# Designing an antibody Fv against a viral tail protein

The target is a tail protein from a viral metagenome, or possibly one domain of it.

Target sequence: MAFEDGSKNVKVIGGPISFYEEYTTTNLYVERSFGGACNSLTITNDSSTDTVSISFDGTTLEADLKPGESLTLNTQDRSSVYIIGATGGDNVRIWGW

Starting heavy and light chains, each numbered sequentially: VH: QVQLQQSDAELVKPGASVKISCKASGYTFTTYPMHWAKQKPEQGLEWIGYIDPRDGKTKYNEKFKGKATLTADKSSSTAYMQLNSLTSEDSAVYFCKRDEYEHWGQGTTLTVSS VL: DIQMTQSPASLSVSVGETVTITCRASENIRDYVAWYQQKQGKSPQLLVYAASKLADGVPSRFSGSGSGTQYSLKINSLQSEDFGSYYCQHYFRVPETFGGGTRLEIK

This is the structural model for those sequences.
Amino acid sequence: MAFEDGSKNVKVIGGPISFYEEYTTTNLYVERSFGGACNSLTITNDSSTDTVSISFDGTTLEADLKPGESLTLNTQDRSSVYIIGATGGDNVRIWGW
Amino acid sequence: QVQLQQSDAELVKPGASVKISCKASGYTFTTYPMHWAKQKPEQGLEWIGYIDPRDGKTKYNEKFKGKATLTADKSSSTAYMQLNSLTSEDSAVYFCKRDEYEHWGQGTTLTVSS
Amino acid sequence: DIQMTQSPASLSVSVGETVTITCRASENIRDYVAWYQQKQGKSPQLLVYAASKLADGVPSRFSGSGSGTQYSLKINSLQSEDFGSYYCQHYFRVPETFGGGTRLEIK
């Protein structure tokens, strides 16, 4: 609402990373559980050649991550993400806070 | 080297149940989901579902819900598919296949005969 | 569910010819497509994945192409060992479905 002066409270949301995983994709949307809810999620596709795809329910495509791309999402209390690779074997890094 | 060894062919009566096994070797069993497929000579291949052996989670083709039950035993690196209430429509070759699809079991022929 | 419509259902061709098999998906499947060869009495063997990537050990006369809803498998300079059945499969989401198959017979 009026956060221009009170934006100091927003920094609590950007606190320490509460979840981190290095994950190798398969040819299925495999759930990566955070062990609790996260408000924000960063995913980096470390593949130099392949695209990976992201879902929050294991069926609905939310976004593609092209080789080398990073994506930050406001997940609003989500506790997991699903990631699939058409090639499989793609390294991704996942941060949640 | 990855190998998926399935149980032997089965001849069973209508109404019975059968449990087909798929023993995995040559890789870490819990790394990859295991899929199952059905093949009849004139109807091609149908995907049945998968099991994630890490936590036992399953997904099924709606056509096979209630017909097939997928389980996995981490200690023996073996996936199982139980087929219930068998009819002649269940006569087929059943394959296990590891995710990443390069590795298939040799198939298990099921014949349901009265 | 995503349907995979594969054509032709069967084909009789001579050694040395070039063959193209097609699959049409009922929706955009983003190159999540595999192609298999199956010899009678054997399990399927992966030829192509990710629409265009050749599996290890597959001869270079096989190639995959396409995007969106239209995908093809091409066999250049057909060899006698290439007869059998061919299937496409999407793995974009569950349930994963196969095309109806193409029986390739040597004339």
């Amino acid at each position: 609402m009026a956060f221009e002066d009170g934006s100091k409270n927003v920094k609590v949301i950007g606190g320490p990373i509460s979840f981190y995983e290095e994950y190798t994709t398969t040819n299925l949307y495999v759930e990566r559980s955070f062990g609790g809810a996260c408000n924000s999620l960063t995913i980096t596709n470390d593949s130099s050649t392949d695209t990976v795809s992201i879902s929050f329910d294991g069926t609905t495509l939310e976004a593609d991550l092209k080789p080398g791309e990073s994506l930050t999402l406001n997940t609003q209390d989500r506790s997991s993400v699903y990631i699939i690779g058409a090639t499989g074997g793609d390294n991704v890094r996942i941060w949640g806070w | 080297q990855v190998q998926l060894q399935q149980s032997d062919a089965e001849l069973v009566k209508p109404g019975a149940s059968v449990k087909i096994s798929c023993k995995a070797s040559g890789y870490t069993f819990t790394t990859y989901p295991m899929h199952w497929a059905k093949q009849k000579p004139e109807q091609g291949l149908e995907w049945i579902g998968y099991i994630d052996p890490r936590d036992g989670k399953t997904k099924y083709n709606e056509k096979f819900k209630g017909k097939a039950t997928l389980t996995a035993d981490k200690s023996s690196s073996t996936a199982y598919m139980q087929l219930n209430s068998l009819t002649s429509e269940d006569s087929a070759v059943y394959f296990c296949k590891r995710d990443e699809y390069e590795h298939w079991g040799q198939g298990t022929t099921l014949t349901v005969s009265s | 569910d995503i349907q995979m419509t594969q054509s032709p259902a069967s084909l009789s061709v001579s050694v040395g010819e070039t063959v193209t098999i097609t699959c049409r998906a009922s929706e955009n499947i983003r190159d999540y497509v595999a192609w298999y060869q199956q010899k009678q009495g054997k399990s399927p063997q992966l030829l192509v994945y990710a629409a265009s990537k050749l599996a290890d050990g597959v001869p270079s006369r096989f190639s995959g192409s396409g995007s969106g809803t239209q995908y093809s498998l091409k066999i250049n300079s057909l060899q006698s060992e290439d007869f059998g059945s061919y299937y496409c499969q999407h793995y974009f989401r569950v349930p994963e479905t196969f095309g109806g198959g193409t029986r390739l017979e040597i004339k």

The structures and outcomes described here are all computed predictions, and none has been tested by experiment.

## Design 1: heavy Glu100→Ser and light Phe92→Leu

Heavy Glu100, in CDR-H3, rests against target Gly88 and hydrogen-bonds to the target Gly89 backbone. Light Phe92, in CDR-L3, grazes target Tyr29, Leu61 and Ile84. Claim: this variant and the starting design bind about equally. True or false?

Prediction: False; the variant is expected to bind better and becomes the current lead.

Heavy Ser100 contacts target Asn27, making a backbone hydrogen bond, while light Leu92 only brushes target Ile84. Heavy Thr31 and Tyr32 gain contacts with target Thr24 and Gly89 respectively, and heavy Tyr101 bonds to the target Thr87 backbone. Light Tyr32 loses its bond to target Ser53. Smaller side chains may let the loops settle differently, but neither mutation can be credited alone.

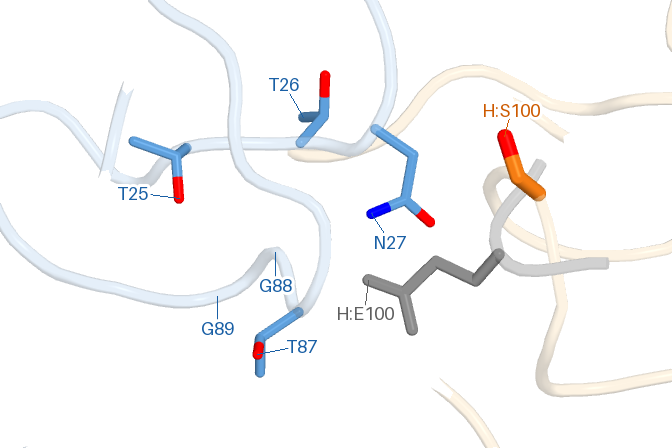
Heavy Glu100→Ser near target Asn27, Gly88 and Gly89, with the old side chain gray, the new one orange and target residues blue. Each close-up shows one of several predicted models, with close polar atoms joined by dashes; the text follows the consensus of the predictions, so the two can differ.

## Design 2: heavy Tyr32→His and heavy Tyr101→His

Heavy Tyr32, in CDR-H1, lies against target Thr26 and Gly89. Heavy Tyr101, in CDR-H3, contacts target Asn27 and Thr87, bonding to the latter's backbone. What's the likely effect of two histidines?

Prediction: Likely a loss in binding. The current lead stays.

Heavy His32 only skims target Thr26. Heavy His101 hydrogen-bonds to target Asn27 but gives up Thr87, and light Tyr32 loses a bond to the target Ala86 backbone. The smaller rings may cover this surface less well.

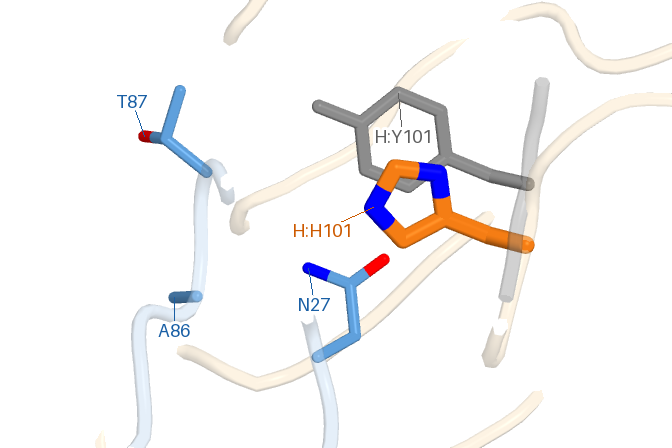
Heavy Tyr101→His near target Asn27, Ala86 and Thr87.

## Design 3: heavy Asp52→Trp and light Lys53→Pro

Heavy Asp52, in CDR-H2, grazes target Val30. Light Lys53, in CDR-L2, forms a salt bridge with target Asp50 and a hydrogen bond with target Thr87. In what direction, if any, would these mutations move binding?

Prediction: Sharply downward. Neither is kept.

The antibody can no longer be placed reliably on the target. Proline cannot supply lysine's charge, and tryptophan may crowd its surroundings; either could be responsible.

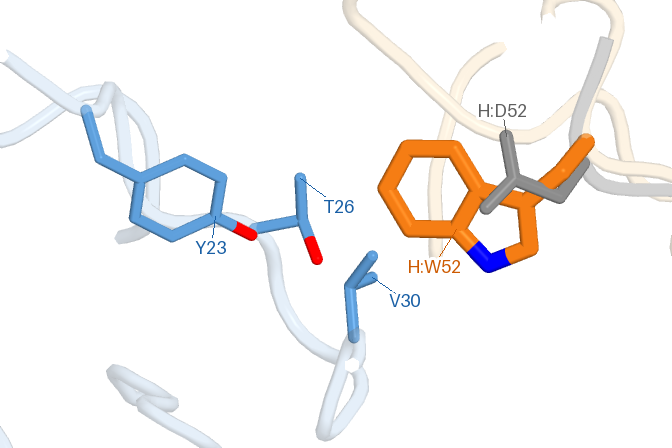
Heavy Asp52→Trp, overlaid on the earlier design's pose, near target Tyr23, Thr26 and Val30.

## Design 4: heavy Ser100→Gly

Heavy Ser100 sits against target Asn27 and makes a backbone hydrogen bond to it. Claim: the glycine variant and the current lead bind about equally. True or false?

Prediction: False; modelled binding is far worse, so serine stays.

No dependable bound arrangement emerges. Glycine can still make backbone bonds, but it is more flexible than serine or glutamate and may loosen CDR-H3.

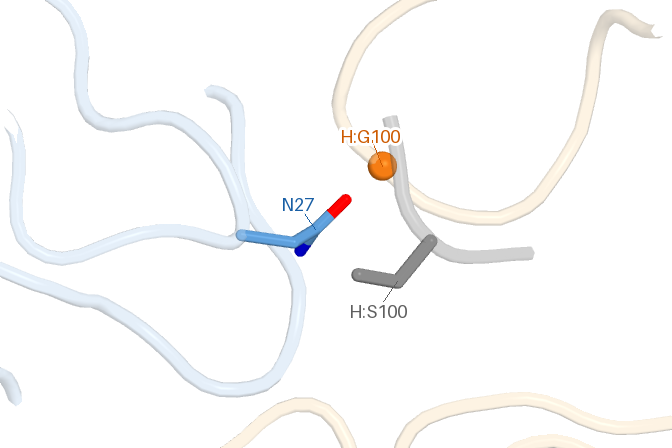
Heavy Ser100→Gly beside target Asn27.

## Design 5: heavy Tyr50→Arg and light Tyr49→Pro

Heavy Tyr50, in CDR-H2, presses against target Leu28. Light Tyr49, in the framework, contacts target Thr87. What's the likely effect of replacing both?

Prediction: Likely a large loss in binding. Both tyrosines stay.

The complex is too uncertain to show new contacts. Arginine puts a charge beside a hydrophobic leucine, and proline could distort the framework leading into CDR-L2.

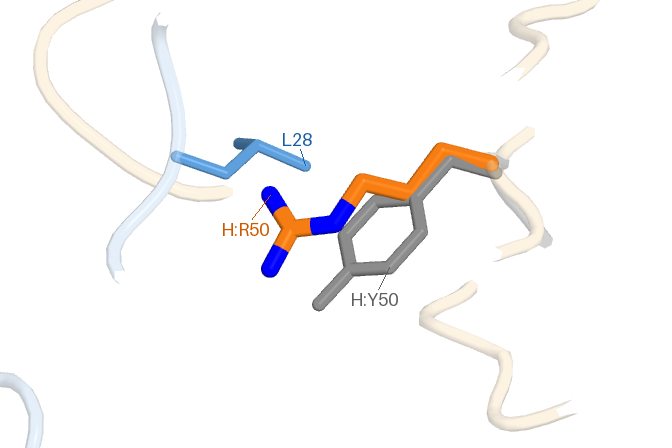
Heavy Tyr50→Arg, overlaid on the earlier design's pose, beside target Leu28.

## Design 6: heavy Asp99→Ser

Heavy Asp99, in CDR-H3, contacts target Thr26 and Asn27 and hydrogen-bonds to the latter's backbone. Which way, if at all, would serine move binding?

Prediction: Steeply downward. Aspartate is retained.

The variant has no trustworthy placement. Serine's shorter, neutral side chain may be unable to reproduce the carboxylate's bond to the target backbone.

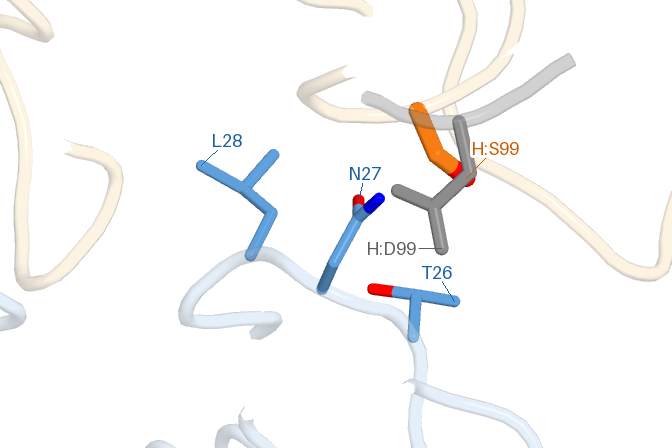
Heavy Asp99→Ser near target Thr26, Asn27 and Leu28.

## Design 7: light Val94→Gly

Light Val94, in CDR-L3, makes glancing contact with target Leu28. Claim: this variant and the current lead bind about equally. True or false?

Prediction: False; computed binding is far worse, and valine stays.

How the variant would sit is unclear, and so faint a contact does not explain the loss. Valine may help hold the loop in shape.

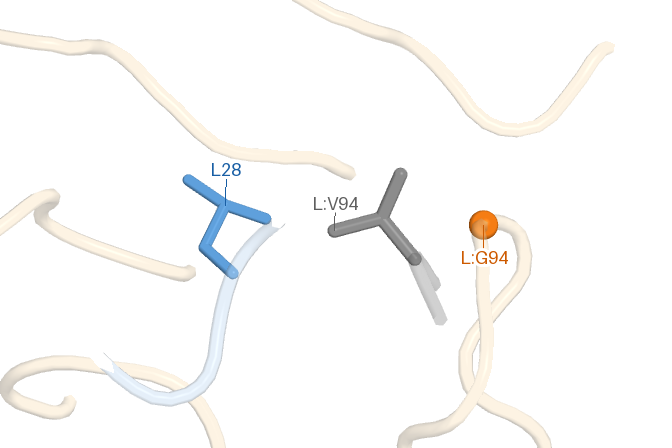
Light Val94→Gly beside target Leu28.

## Design 8: heavy Thr31→Asn and heavy Tyr50→Val

Heavy Thr31, in CDR-H1, touches target Thr24, while heavy Tyr50 lies against target Leu28. What's the likely effect of this pair?

Prediction: Likely a large drop in binding. The pair is dropped.

No convincing complex results. Valine is hydrophobic but may be too short to reach target Leu28, and asparagine lacks threonine's methyl group. Their shares of the loss cannot be separated.

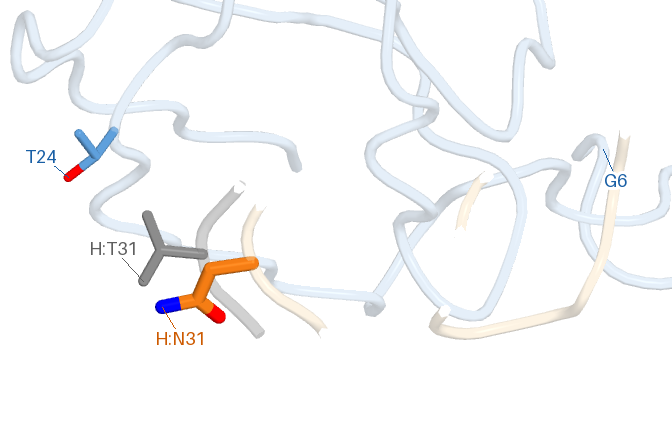
Heavy Thr31→Asn near target Gly6 and Thr24.

## Design 9: heavy Thr31→Ser and light Val94→Leu

Heavy Thr31 rests on target Thr24, and light Val94 just reaches target Leu28. In what direction, if any, would these mutations move binding?

Prediction: Downward. The current lead is unchanged.

Light Leu94 makes fuller contact with target Leu28, but heavy Ser31 leaves target Thr24 and merely brushes Thr26. Heavy Tyr32 loses target Gly89, and heavy Ser100 loses its backbone bond to target Asn27. These heavy-chain losses may outweigh the added packing.

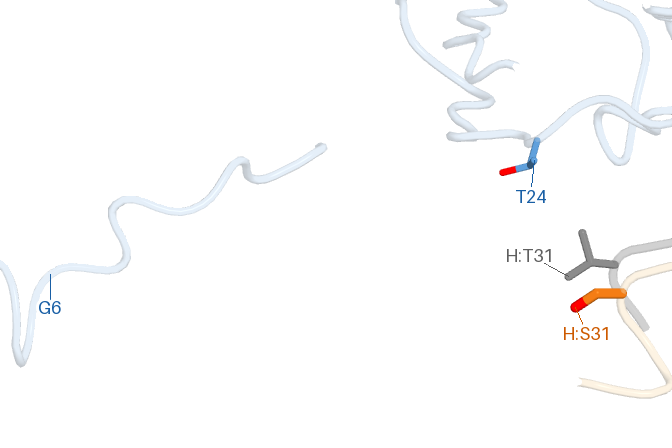
Heavy Thr31→Ser near target Gly6 and Thr24.

## Design 10: light Tyr49→Val

Light Tyr49 leans on target Thr87 from the framework. Claim: the valine variant and the current lead bind about equally. True or false?

Prediction: False; the variant is expected to bind worse and is set aside.

Valine still contacts target Thr87, but light Lys53 loses its hydrogen bond there. Light Tyr32 also loses target Gly85 and its bond to the target Ala86 backbone. In this setting, the ring at light 49 seems to support neighbouring contacts.

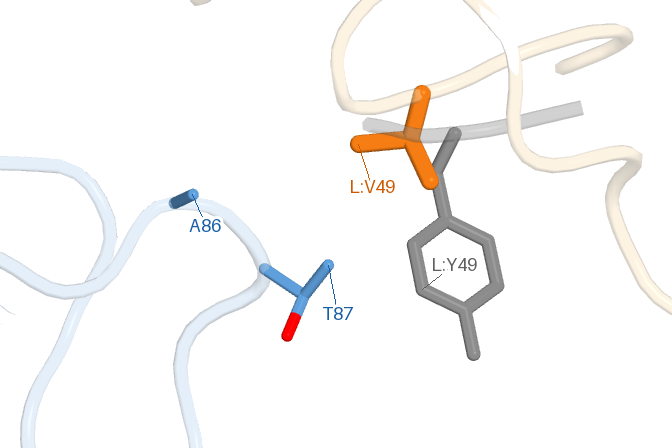
Light Tyr49→Val near target Ala86 and Thr87.

## Design 11: heavy Thr30→Arg and light Lys53→Tyr

Heavy Thr30, in CDR-H1, has no lasting contact with the target. Light Lys53 pairs with target Asp50 and bonds to target Thr87. What's the likely effect of changing both?

Prediction: Likely a major loss in binding. Neither mutation carries forward.

The bound position becomes uncertain. Tyrosine, like proline, removes the salt bridge, which is a plausible cause, although both were tried alongside another mutation.

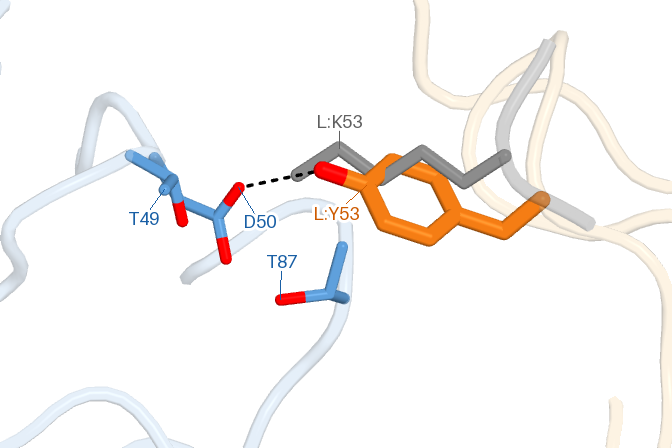
Light Lys53→Tyr near target Thr49, Asp50 and Thr87.

## Design 12: heavy Thr30→Gln and heavy Asp52→Leu

Heavy Thr30 makes no consistent target contact, and heavy Asp52 only skims target Val30. Which way, if at all, would these mutations move binding?

Prediction: Far downward. The current lead stands.

There is no reliable complex, and the old contacts do not explain why. Heavy Asp52 may help shape CDR-H2, which would also fit the tryptophan result, but neither design isolates it.

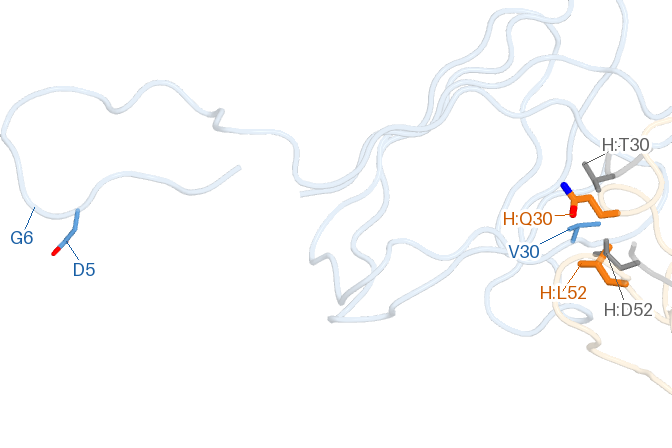
Heavy Asp52→Leu and Thr30→Gln with target Asp5, Gly6 and Val30.

## Design 13: heavy Tyr50→Arg

Heavy Tyr50 sets its aromatic side chain against target Leu28. Claim: with arginine as the only change, the variant and the current lead bind about equally. True or false?

Prediction: False; modelled binding is much worse. Tyrosine stays.

The antibody again has no clear placement, so arginine does this even without the light-chain proline of Design 5. Target Leu28 probably favors a broad, uncharged surface, which neither arginine nor valine offers.

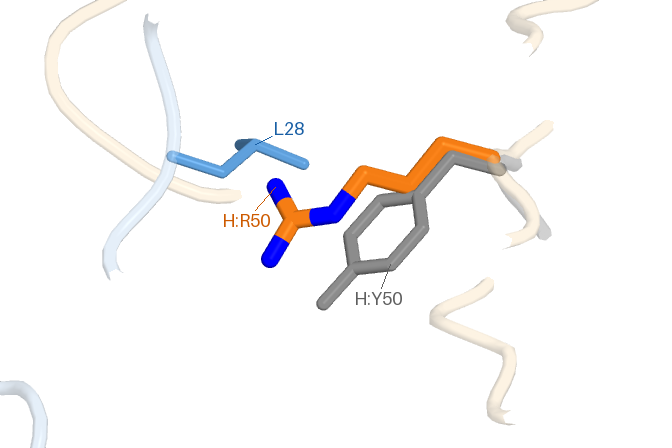
Heavy Tyr50→Arg next to target Leu28, superimposed on the earlier design's pose.

## Design 14: heavy Asp99→Gln

Heavy Asp99 nestles against target Thr26 and Asn27, bonding to the latter's backbone. What's the likely effect of glutamine?

Prediction: Likely a large loss in binding. Aspartate remains.

New contacts cannot be assigned with confidence. Both shorter serine and longer glutamine fare badly, suggesting that this site depends on aspartate's length, its charge or both.

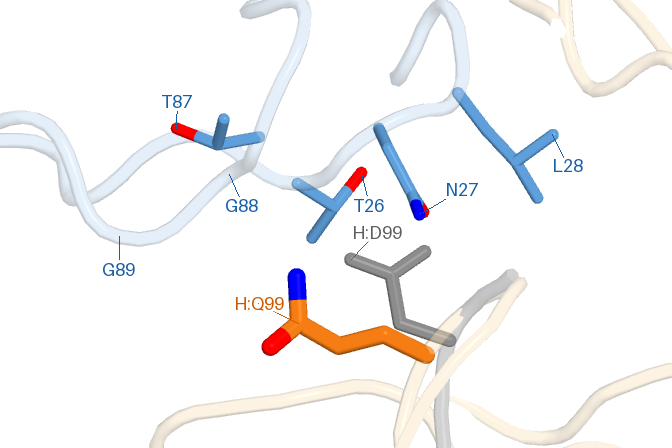
Heavy Asp99→Gln with target Thr26 to Leu28 and Thr87 to Gly89.

## Design 15: heavy Tyr101→Lys and light Tyr49→Val

Heavy Tyr101 contacts target Asn27 and Thr87 and bonds to the latter's backbone. Light Tyr49 also touches target Thr87. In what direction, if any, would this pair move binding?

Prediction: Upward. This design becomes the current lead.

Heavy Lys101 hydrogen-bonds to target Asn27, light Val49 grazes target Ala86, and light Tyr32 regains its bond to target Ser53. Heavy Tyr32 and Asp99 ease off target Thr26, and heavy Ser100 loses its backbone bond to target Asn27.

Light Val49 alone lowers predicted binding, so the gain appears to need the lysine, by itself or in combination. Its new bond is probably not the whole explanation, since heavy His101 also bonds to target Asn27 in Design 2. Removing both rings may let the interface resettle.

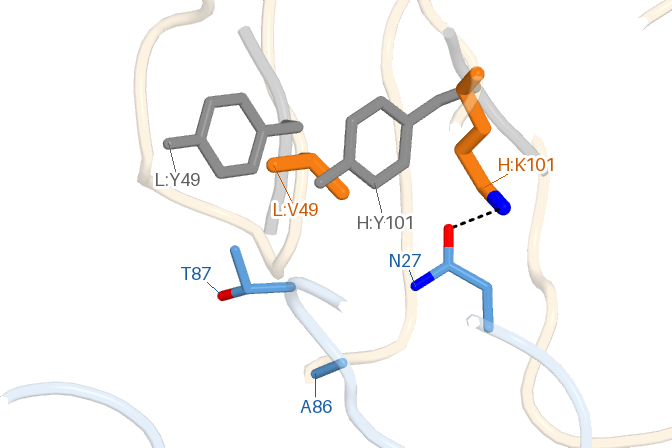
Heavy Tyr101→Lys and light Tyr49→Val near target Asn27, Ala86 and Thr87.

## Design 16: heavy Tyr32→Gln and heavy Pro33→Lys

In CDR-H1, heavy Tyr32 now just brushes target Thr26, while heavy Pro33 fits against target Thr26 and Leu28. Claim: this variant and the current lead bind about equally. True or false?

Prediction: False; computed binding is far worse. Neither mutation is kept.

No well-defined complex emerges. A flexible, charged lysine may suit target Leu28 poorly compared with compact proline, though losing the tyrosine could also matter.

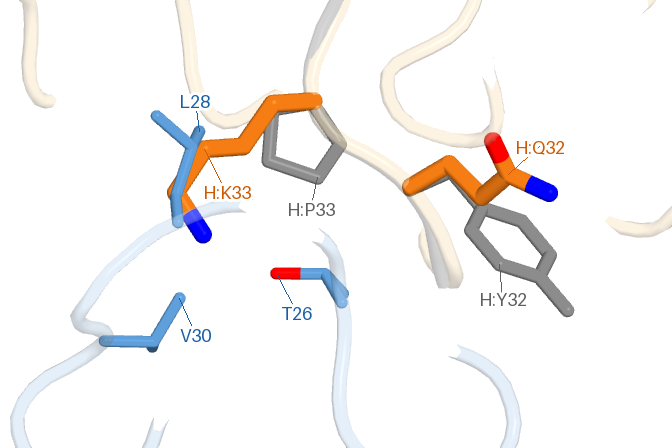
Heavy Pro33→Lys and Tyr32→Gln, overlaid on the earlier design's pose, near target Thr26, Leu28 and Val30.

## Design 17: heavy Glu102→Asp

Heavy Glu102, in CDR-H3, has no persistent contact with the target. What's the likely effect of shortening it to aspartate?

Prediction: Likely a gain in binding. The variant becomes the current lead.

Heavy Asp102 lightly touches target Asn27, and light Lys53 gains a hydrogen bond to the target Thr49 backbone. With the charge unchanged and little direct contact, the benefit may come from a subtle shift in how the antibody sits.

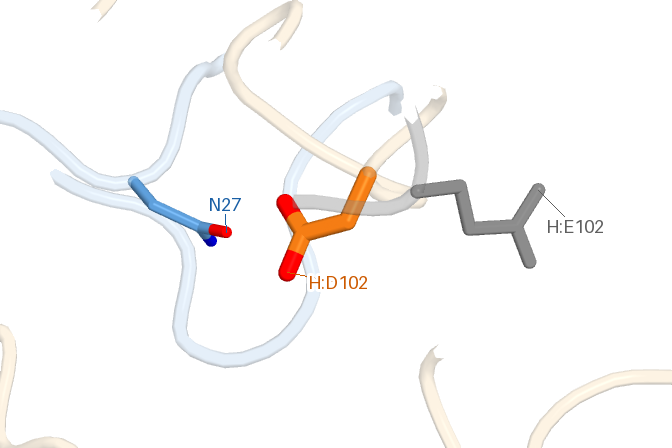
Heavy Glu102→Asp near target Asn27.

## Design 18: light Ser52→Asp

Light Ser52, in CDR-L2, makes no regular contact with the target. Which way, if at all, would aspartate move binding?

Prediction: No direction; it stays about level. The current lead is retained.

Light Asp52 does not engage the target either. Light Lys53 loses its bond to the target Thr49 backbone, which suggests that this bond alone does not explain the previous gain.

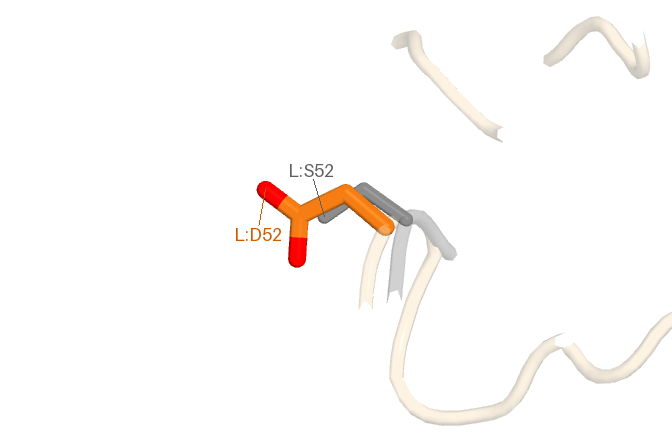
Light Ser52→Asp, with no target residue close enough to be drawn.

## The best design

Design 17 is the overall best, carrying heavy Glu100→Ser, Tyr101→Lys and Glu102→Asp with light Tyr49→Val and Phe92→Leu. It is predicted to bind far better than the starting design, with moderate confidence in its modelled interface.

Final sequences: VH: QVQLQQSDAELVKPGASVKISCKASGYTFTTYPMHWAKQKPEQGLEWIGYIDPRDGKTKYNEKFKGKATLTADKSSSTAYMQLNSLTSEDSAVYFCKRDSKDHWGQGTTLTVSS VL: DIQMTQSPASLSVSVGETVTITCRASENIRDYVAWYQQKQGKSPQLLVVAASKLADGVPSRFSGSGSGTQYSLKINSLQSEDFGSYYCQHYLRVPETFGGGTRLEIK

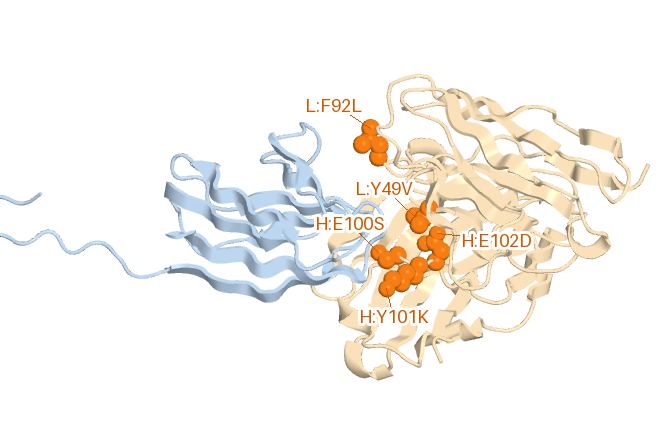
The whole final complex, with the target pale blue, the binder pale orange and side chains that differ from the start as orange spheres.

## What this target wants from a binder

The predictions favor uncharged rings around target Leu28, supplied by heavy Pro33, His35 and Tyr50. Beside them, they favor short polar residues that bond to the target Asn27 backbone: aspartate at heavy 99 and serine at heavy 100. Heavy Thr31 and Tyr32 extend the interface to target Thr24. Further along CDR-H3, aspartate is preferred to glutamate at heavy 102, and lysine at heavy 101 is favored together with light Val49, although its bond to target Asn27 is not among the final contacts.

On the light chain, Tyr32, Val49, Ala50 and Tyr91 cover target Ile84, Ala86 and Thr87. Positive side chains meet the target's acids, with light Arg30 pairing with target Asp64 and light Lys53 with target Asp50. Of these light positions, only 49 and 53 are probed by mutation.

The predictions argue against long, positive side chains beside target Leu28, glycine at heavy 100 or light 94, and replacing heavy Asp99. Less directly, they caution against changing heavy Asp52 or light Lys53. They also favor judging each mutation in context, because residues that scarcely meet the target can matter, and a mutation that lowers predicted binding alone can belong to a better combination.